# Mutating a helical minibinder against a bacterial methyltransferase

The target is methylphosphotriester-DNA--protein-cysteine methyltransferase from Pseudomonadota.

Target sequence: MLFERPDDDTLYEALIARSADYEGQAYVCVKTTGIFCRLTCPARKPKRENTLFFDTIAACMHSGFRPCRRCKPLEQPGREPVVDALLAALDGEPEVRWSEDELVRRGHDPSTVRRAFKRALGMTFHDIVRYIKLGEAARQLADGVRVIDAQIDAGYESPSGFRAAFQRLIGKTPALA

Starting binder sequence: SELERMARYTYAFARRQGMSRSEIRDLFQFLMNRAAPVYGGEEARRRIAELQALAEEVLALFDRENAQ

Modelled complex:
């Protein structure tokens, strides 16, 4: 018995307008970059054909999109203090290997963390970390393809064909803002 | 084929990074998840099926190399 979800054309108009009307209820995934954003993101807006809309953060991440570093769609300050703390740690300490033992060492109960992340984001902390790590690995793969060696290019009519296909699947990291 | 080359390159990268068997499987699943929104429709289904088969081959290769 939920309110009807707006159609994608309505959501695209809201994206262009940077409308806050759908905050927490809709997110835009950008096919060409592989990131997802709030509709209020300050970044330049993608073409309509390069957009896909989901109503949850979990749907965005499960579809292989990474959170935008500008609008930070995972952040919900003040809702769950442990979520605020662990998202900040994840951002500031990229080398940490997040295990249940590591959570305990930091004074966190893993069951409490799991419930808090499910409430706030619809995903566990472990899932968030895993998808972010996979997204980083995919970006590094795509970067390595740009520095294509002769062995990888040997069977193509064009080296750019291989790189373009790989980058179509993963997306390109946007140029600096 | 193109996806075979992508799979070999991905595997070589994953081995260089020291990824575990489960991490390699997850990386290929991540690629399959991206195929649906990127390609759409029947093309996405074909590319997912091809990636699935390649992932199985890659994991078998991983198992052979670790058995030595």
């Amino acid at each position: 018995m939920l309110f009807e979800r707006p159609d994608d054309d309505t959501l695209y108009e809201a994206l262009i307008a940077r409308s806050a009307d759908y905050e927490g209820q809709a997110y835009v995934c950008v096919k060409t970059t592989g990131i997802f954003c709030r509709l209020t993101c300050p970044a330049r807006k993608p073409k309509r054909e390069n957009t896909l809309f989901f109503d949850t953060i979990a749907a965005c991440m499960h579809s292989g999109f990474r959170p935008c570093r500008r609008c930070k769609p995972l952040e919900q300050p003040g809702r769950e203090p442990v979520v605020d703390a662990l998202l900040a740690a994840l951002d500031g300490e990229p080398e940490v290997r997040w295990s249940e033992d590591e959570l305990v060492r930091r004074g966190h109960d893993p069951s409490t963390v799991r419930r808090a992340f499910k409430r706030a984001l619809g995903m566990t902390f472990h899932d968030i970390v895993r998808y972010i790590k996979l997204g980083e690995a995919a970006r590094q793969l795509a970067d390595g393809v740009r520095v294509i060696d002769a062995q990888i290019d040997a069977g193509y009519e064009s080296p750019s064909g291989f790189r373009a296909a790989f980058q179509r699947l993963i997306g390109k990291t946007p140029a600096l803002a | 084929s193109e996806l075979e080359r992508m799979a070999r390159y991905t595997y070589a990268f994953a081995r260089r990074q020291g990824m575990s068997r489960s991490e390699i499987r997850d990386l290929f699943q991540f690629l399959m998840n991206r195929a649906a929104p990127v390609y759409g429709g029947e093309e996405a289904r074909r590319r997912i099926a091809e990636l699935q088969a390649l992932a199985e081959e890659v994991l078998a290769l991983f198992d052979r190399e670790n058995a030595q």

Every structure and binding outcome here is a computed prediction, not a measurement.

## Helix 1 and the loop after helix 2

The first mutant, R5H with M6L, is a poorer predicted binder than the starting design. In helix 1, binder Arg5 hydrogen-bonds to the target backbone at Ile152 and Gly155, whereas His5 only rests against target Tyr156. Binder Met6 reaches target Phe162, Phe166 and Leu169, but Leu6 keeps just Phe166. Shorter reach at either position could explain the loss.

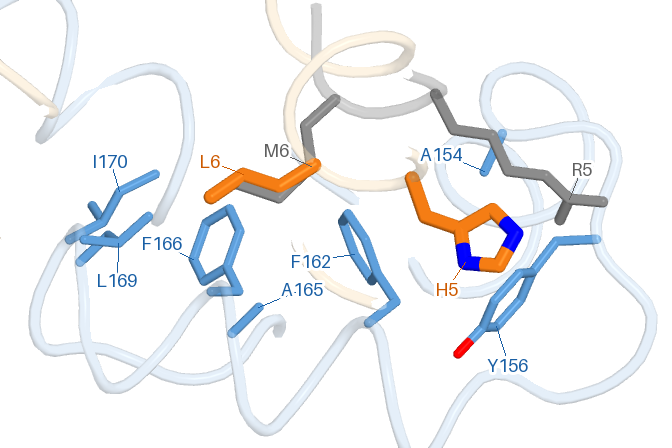
R5H and M6L near target Tyr156, Phe162 and Phe166, with old side chains gray, new ones orange and target residues blue. Here and below, any dashes link polar atoms that lie close in one sampled model; the text goes by what most predictions agree on, which may be fewer bonds.

Pairing Y9L with Y39F has a negative predicted effect. Binder Leu9 touches target Ile148 and Phe162 but lacks the tyrosine's hydrogen bonds to the target backbone. In the binder's loop, Phe39 keeps target Leu169 and loses Arg168. This pair alone cannot show which mutation matters.

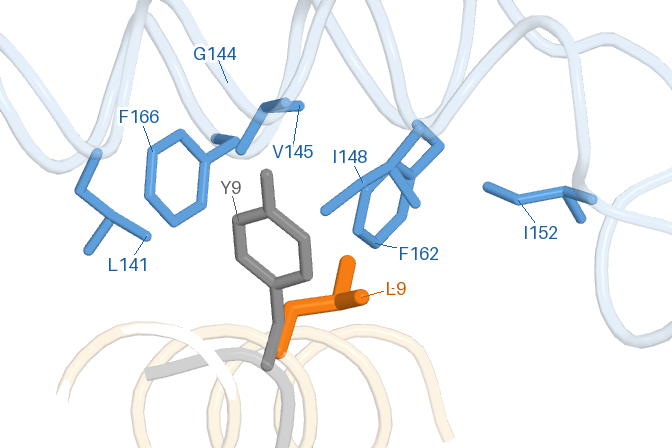
Y9L among target Leu141, Val145, Ile148 and Phe162.

## The middle of helix 2 and the following loop

F30Y gives a better predicted binder. The ring, on helix 2, still lies against target Gly64, Leu134, Gly135 and Ala138, and its new hydroxyl bonds to the backbone of Gly64. The gain probably comes from adding a polar contact while preserving the fit. F30Y is carried forward.

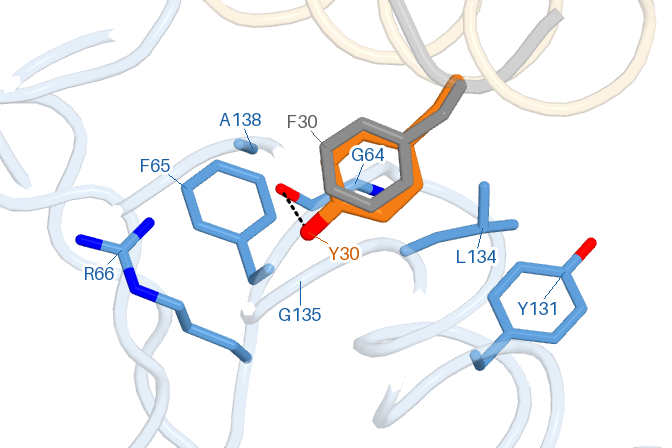
F30Y beside target Gly64, Leu134, Gly135 and Ala138.

Y39F, added alone to the best design so far, leaves predicted binding about the same and is not kept. Binder Tyr39 leans on target Arg168, while Phe39 finds no stable partner, so that contact seems dispensable. This points toward Y9L as the earlier liability, although the background now differs.

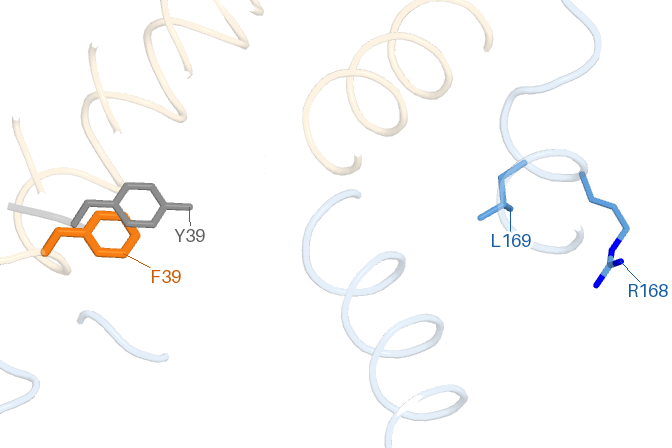
Y39F near target Arg168 and Leu169.

For R34G, the predicted effect is negative. Binder Arg34 hydrogen-bonds to the target backbone at Lys31, Leu169 and Ile170 and lies along target Gly64 and Phe65. Glycine only grazes the surface, and its flexibility may also weaken helix 2.

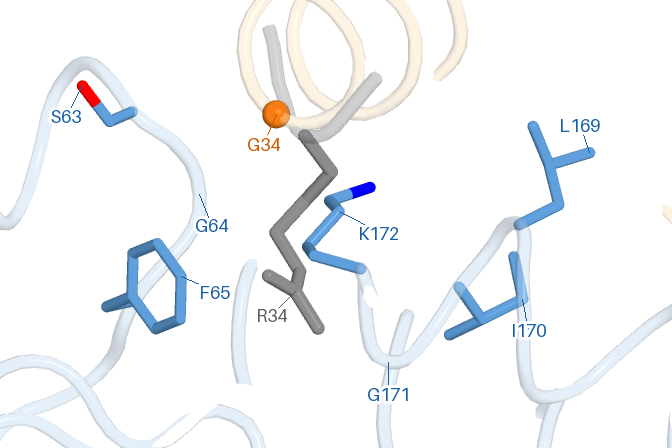
R34G with target Gly64, Phe65, Leu169 and Ile170.

## Along the target helix from Lys133 to Leu141

F13L and Q17R together make a much poorer predicted binder. Binder Phe13 covers target Ala137, Gln140 and Leu141; Leu13 touches Leu141 and Ile148 instead. Binder Arg17 gains a hydrogen bond to target Gln140, which the glutamine hardly reached, but binder Tyr9 loses its bonds to the target backbone. Removing the broad ring is a plausible cause, though neither mutation is isolated.

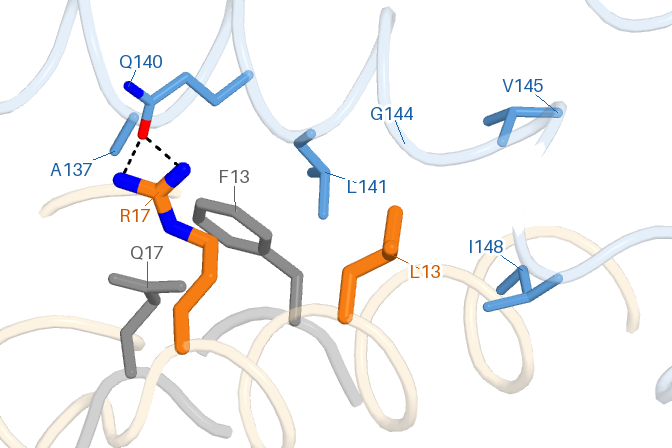
F13L and Q17R facing target Ala137, Gln140, Leu141 and Ile148.

With Y9E and L27E, the predicted effect is strongly negative. Binder Tyr9 had occupied a hydrophobic patch around target Leu141, and binder Leu27 had met target Leu134. The mutant cannot be placed reliably, so its contacts are unknown. Burying a carboxylate is costly, which could matter at either position.

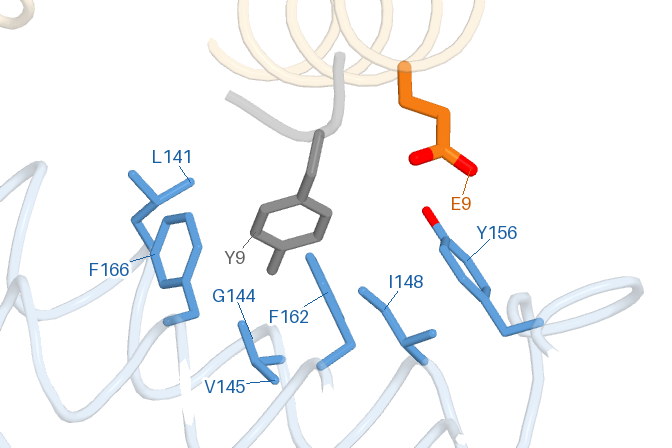
Y9E near target Leu141, Ile148 and Phe162, with the mutant overlaid on the earlier design's pose.

E23T yields a poorer predicted binder. In helix 2, Glu23 only brushes target Lys133 and Leu134, and Thr23 brushes Leu134 alone. Binder Tyr9 also loses its bond to the backbone of target Leu141. Lost attraction to the lysine may contribute, but such faint contacts explain little.

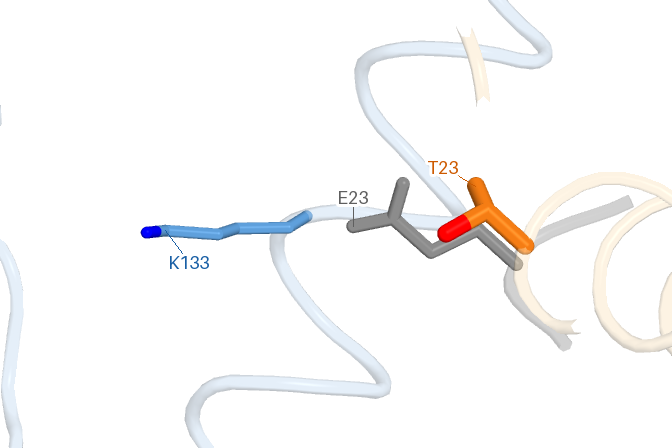
E23T next to target Lys133.

## Binder positions 30 and 9

The mutant carrying Y30R and V38A is a far poorer predicted binder. It gives up the ring beside target Gly64 and trims the valine that touched target Arg168 and Leu169. No dependable binding arrangement emerges, and the two mutations cannot be judged separately.

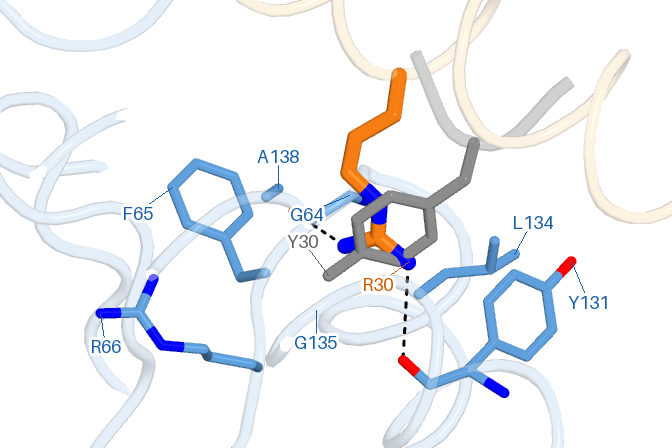
Y30R amid target Gly64, Arg66, Tyr131 and Leu134.

Y30W has a large negative predicted effect. Binder Trp30 touches the same target residues as the tyrosine but lacks its hydrogen bond to Gly64. Nearby, binder Asn33 loses target Ser63, and binder Pro37 loses a backbone bond to target Lys31. The larger ring may be too bulky for this site, disturbing its neighbors.

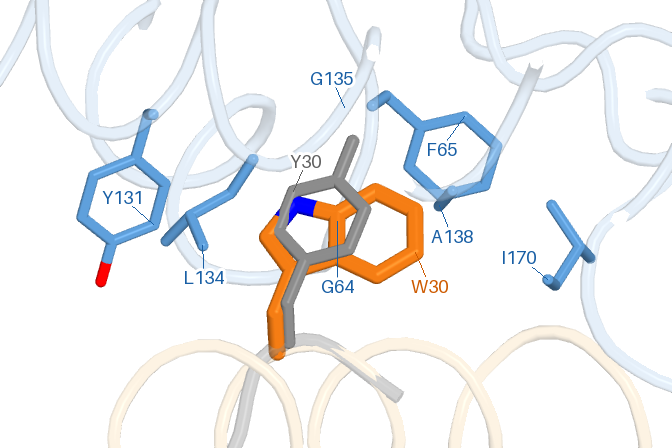
Y30W against target Gly64, Leu134, Gly135 and Ala138.

Combining Y9M with Y30I is roughly neutral for predicted binding, and neither is kept. Both positions lose their hydrogen bonds to the target backbone. The binder shifts, setting Met9 against target Ile148 and Phe162, and Ile30 against target Ser63, Gly64, Tyr131 and Leu134. New packing may offset the losses, so the hydroxyl of binder Tyr30 appears useful but not essential.

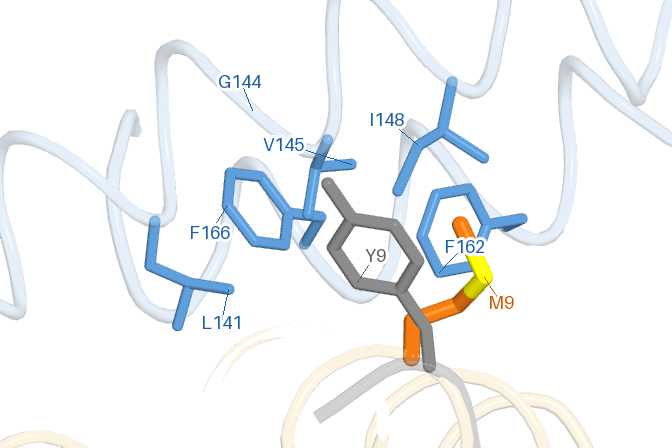
Y9M near target Leu141, Ile148, Phe162 and Phe166.

Y9E on its own has a positive predicted effect and joins the best design so far. Binder Glu9 retains only target Ile148, giving up the tyrosine's wider packing and its bonds to the backbone of target Leu141 and Val145. These local contacts do not explain the gain. Changes elsewhere may help: binder Leu27 moves from target Leu134 to Ala137 and Ala138, and binder Arg34 bonds to the backbone of target Gly64. The earlier result for Y9E with L27E now points to L27E, alone or in combination.

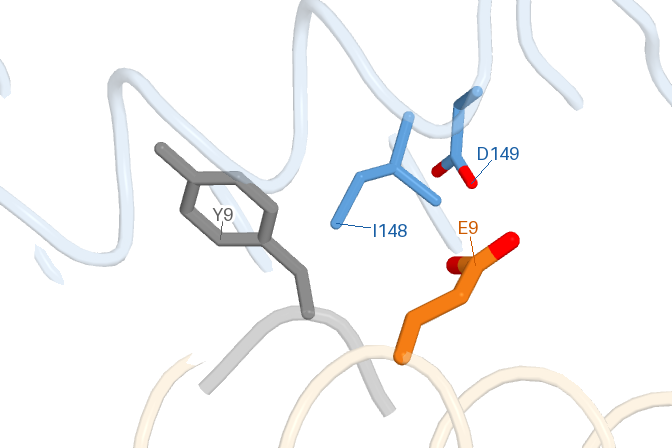
Y9E beside target Ile148 and Asp149, with the old binder overlaid on the new pose.

## The Ser63 edge and the hydrophobic face of the target

N33A plus P37H produces a better predicted binder, and both are kept. Binder Ala33 trades the asparagine's bond to the backbone of target His62 for contact with Ser63. Where binder Pro37 touched target Leu52, His37 meets target Phe54 and hydrogen-bonds to Ser63. Binder Glu2 also gains a salt bridge to target Arg163, although binder Arg5 comes near that same positive charge. Both replacements generally suit a helix better, and either could account for the gain.

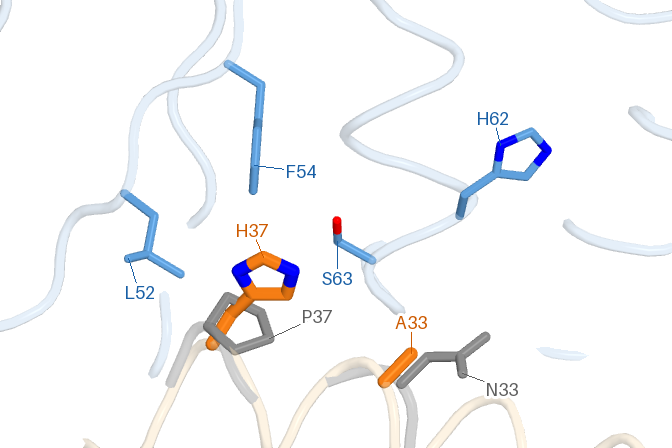
N33A and P37H with target Leu52, Phe54, His62 and Ser63.

The predicted effect of L27M is negative. Binder Met27 keeps target Ala137 but exchanges Ala138 for Leu141. The binder shifts, and its Glu2 loses the salt bridge to target Arg163. Branched, nonpolar leucine may simply fit this spot better.

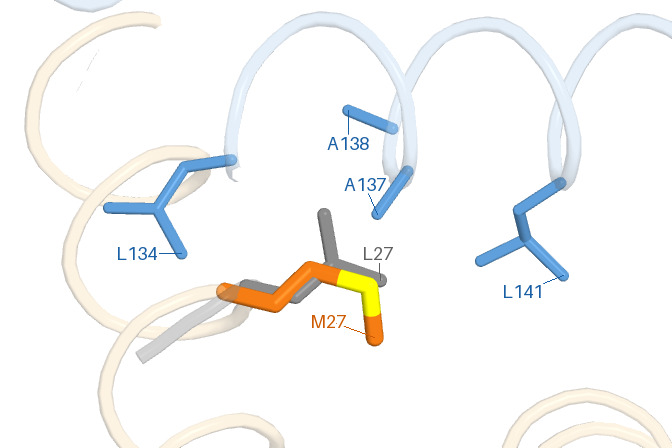
L27M along target Leu134, Ala137, Ala138 and Leu141.

T10M with A35V makes a better predicted binder, and both are carried forward. Binder Thr10 scarcely reached the target, whereas Met10 nestles against target Leu141, Phe162 and Phe166. Binder position 35 moves from target Leu169 to Ile170 as the pose adjusts. Fuller hydrophobic packing is a likely reason, with each mutation's share unknown. The salt bridge to target Arg163 disappears here too, so it seems unnecessary.

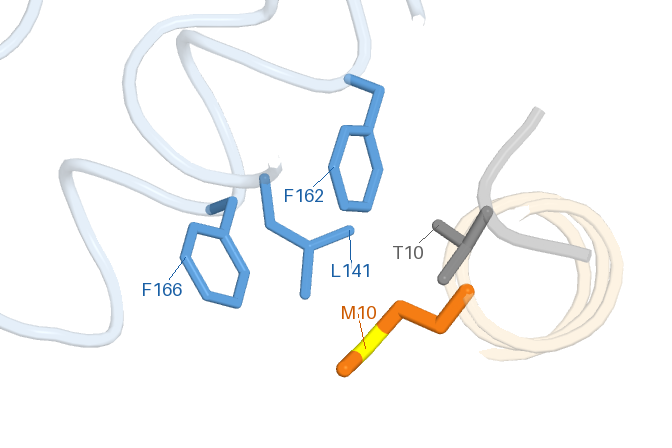
T10M among target Leu141, Phe162 and Phe166.

## The whole interface

The best design overall carries Y9E, T10M, F30Y, N33A, A35V and P37H, and is a far better predicted binder than the start, with a confidently modelled interface.

Final binder sequence: SELERMAREMYAFARRQGMSRSEIRDLFQYLMARVAHVYGGEEARRRIAELQALAEEVLALFDRENAQ

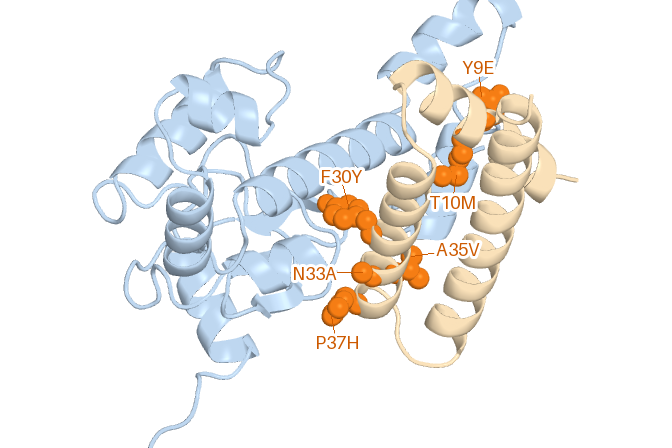
The final complex, with the target pale blue, the binder pale orange and side chains that differ from the start as orange spheres.

The predictions favor a nonpolar binder face over target Leu134, Ala137, Leu141, Phe162, Phe166 and Ile170. Binder Met6, Met10, Phe13, Leu27 and Val35 supply much of it, though of these only position 27 is tested alone. At binder position 9, glutamate is preferred to tyrosine despite touching less of the target.

Against the target loop around Gly64, the predictions favor side chains that can both pack and hydrogen-bond to the backbone, namely binder Tyr30 and Arg34. They also favor binder Ala33 and His37, as a pair, near target Ser63, and an acidic binder Glu23, which forms a salt bridge with target Lys133 in the final model.

The predictions argue against tryptophan at binder position 30, glycine at 34, threonine at 23, and methionine or, probably, glutamate at 27. Replacing binder Arg5, Met6, Phe13 or Val38 with smaller residues, or putting arginine at 30, also looks risky, although that evidence comes only from paired mutations.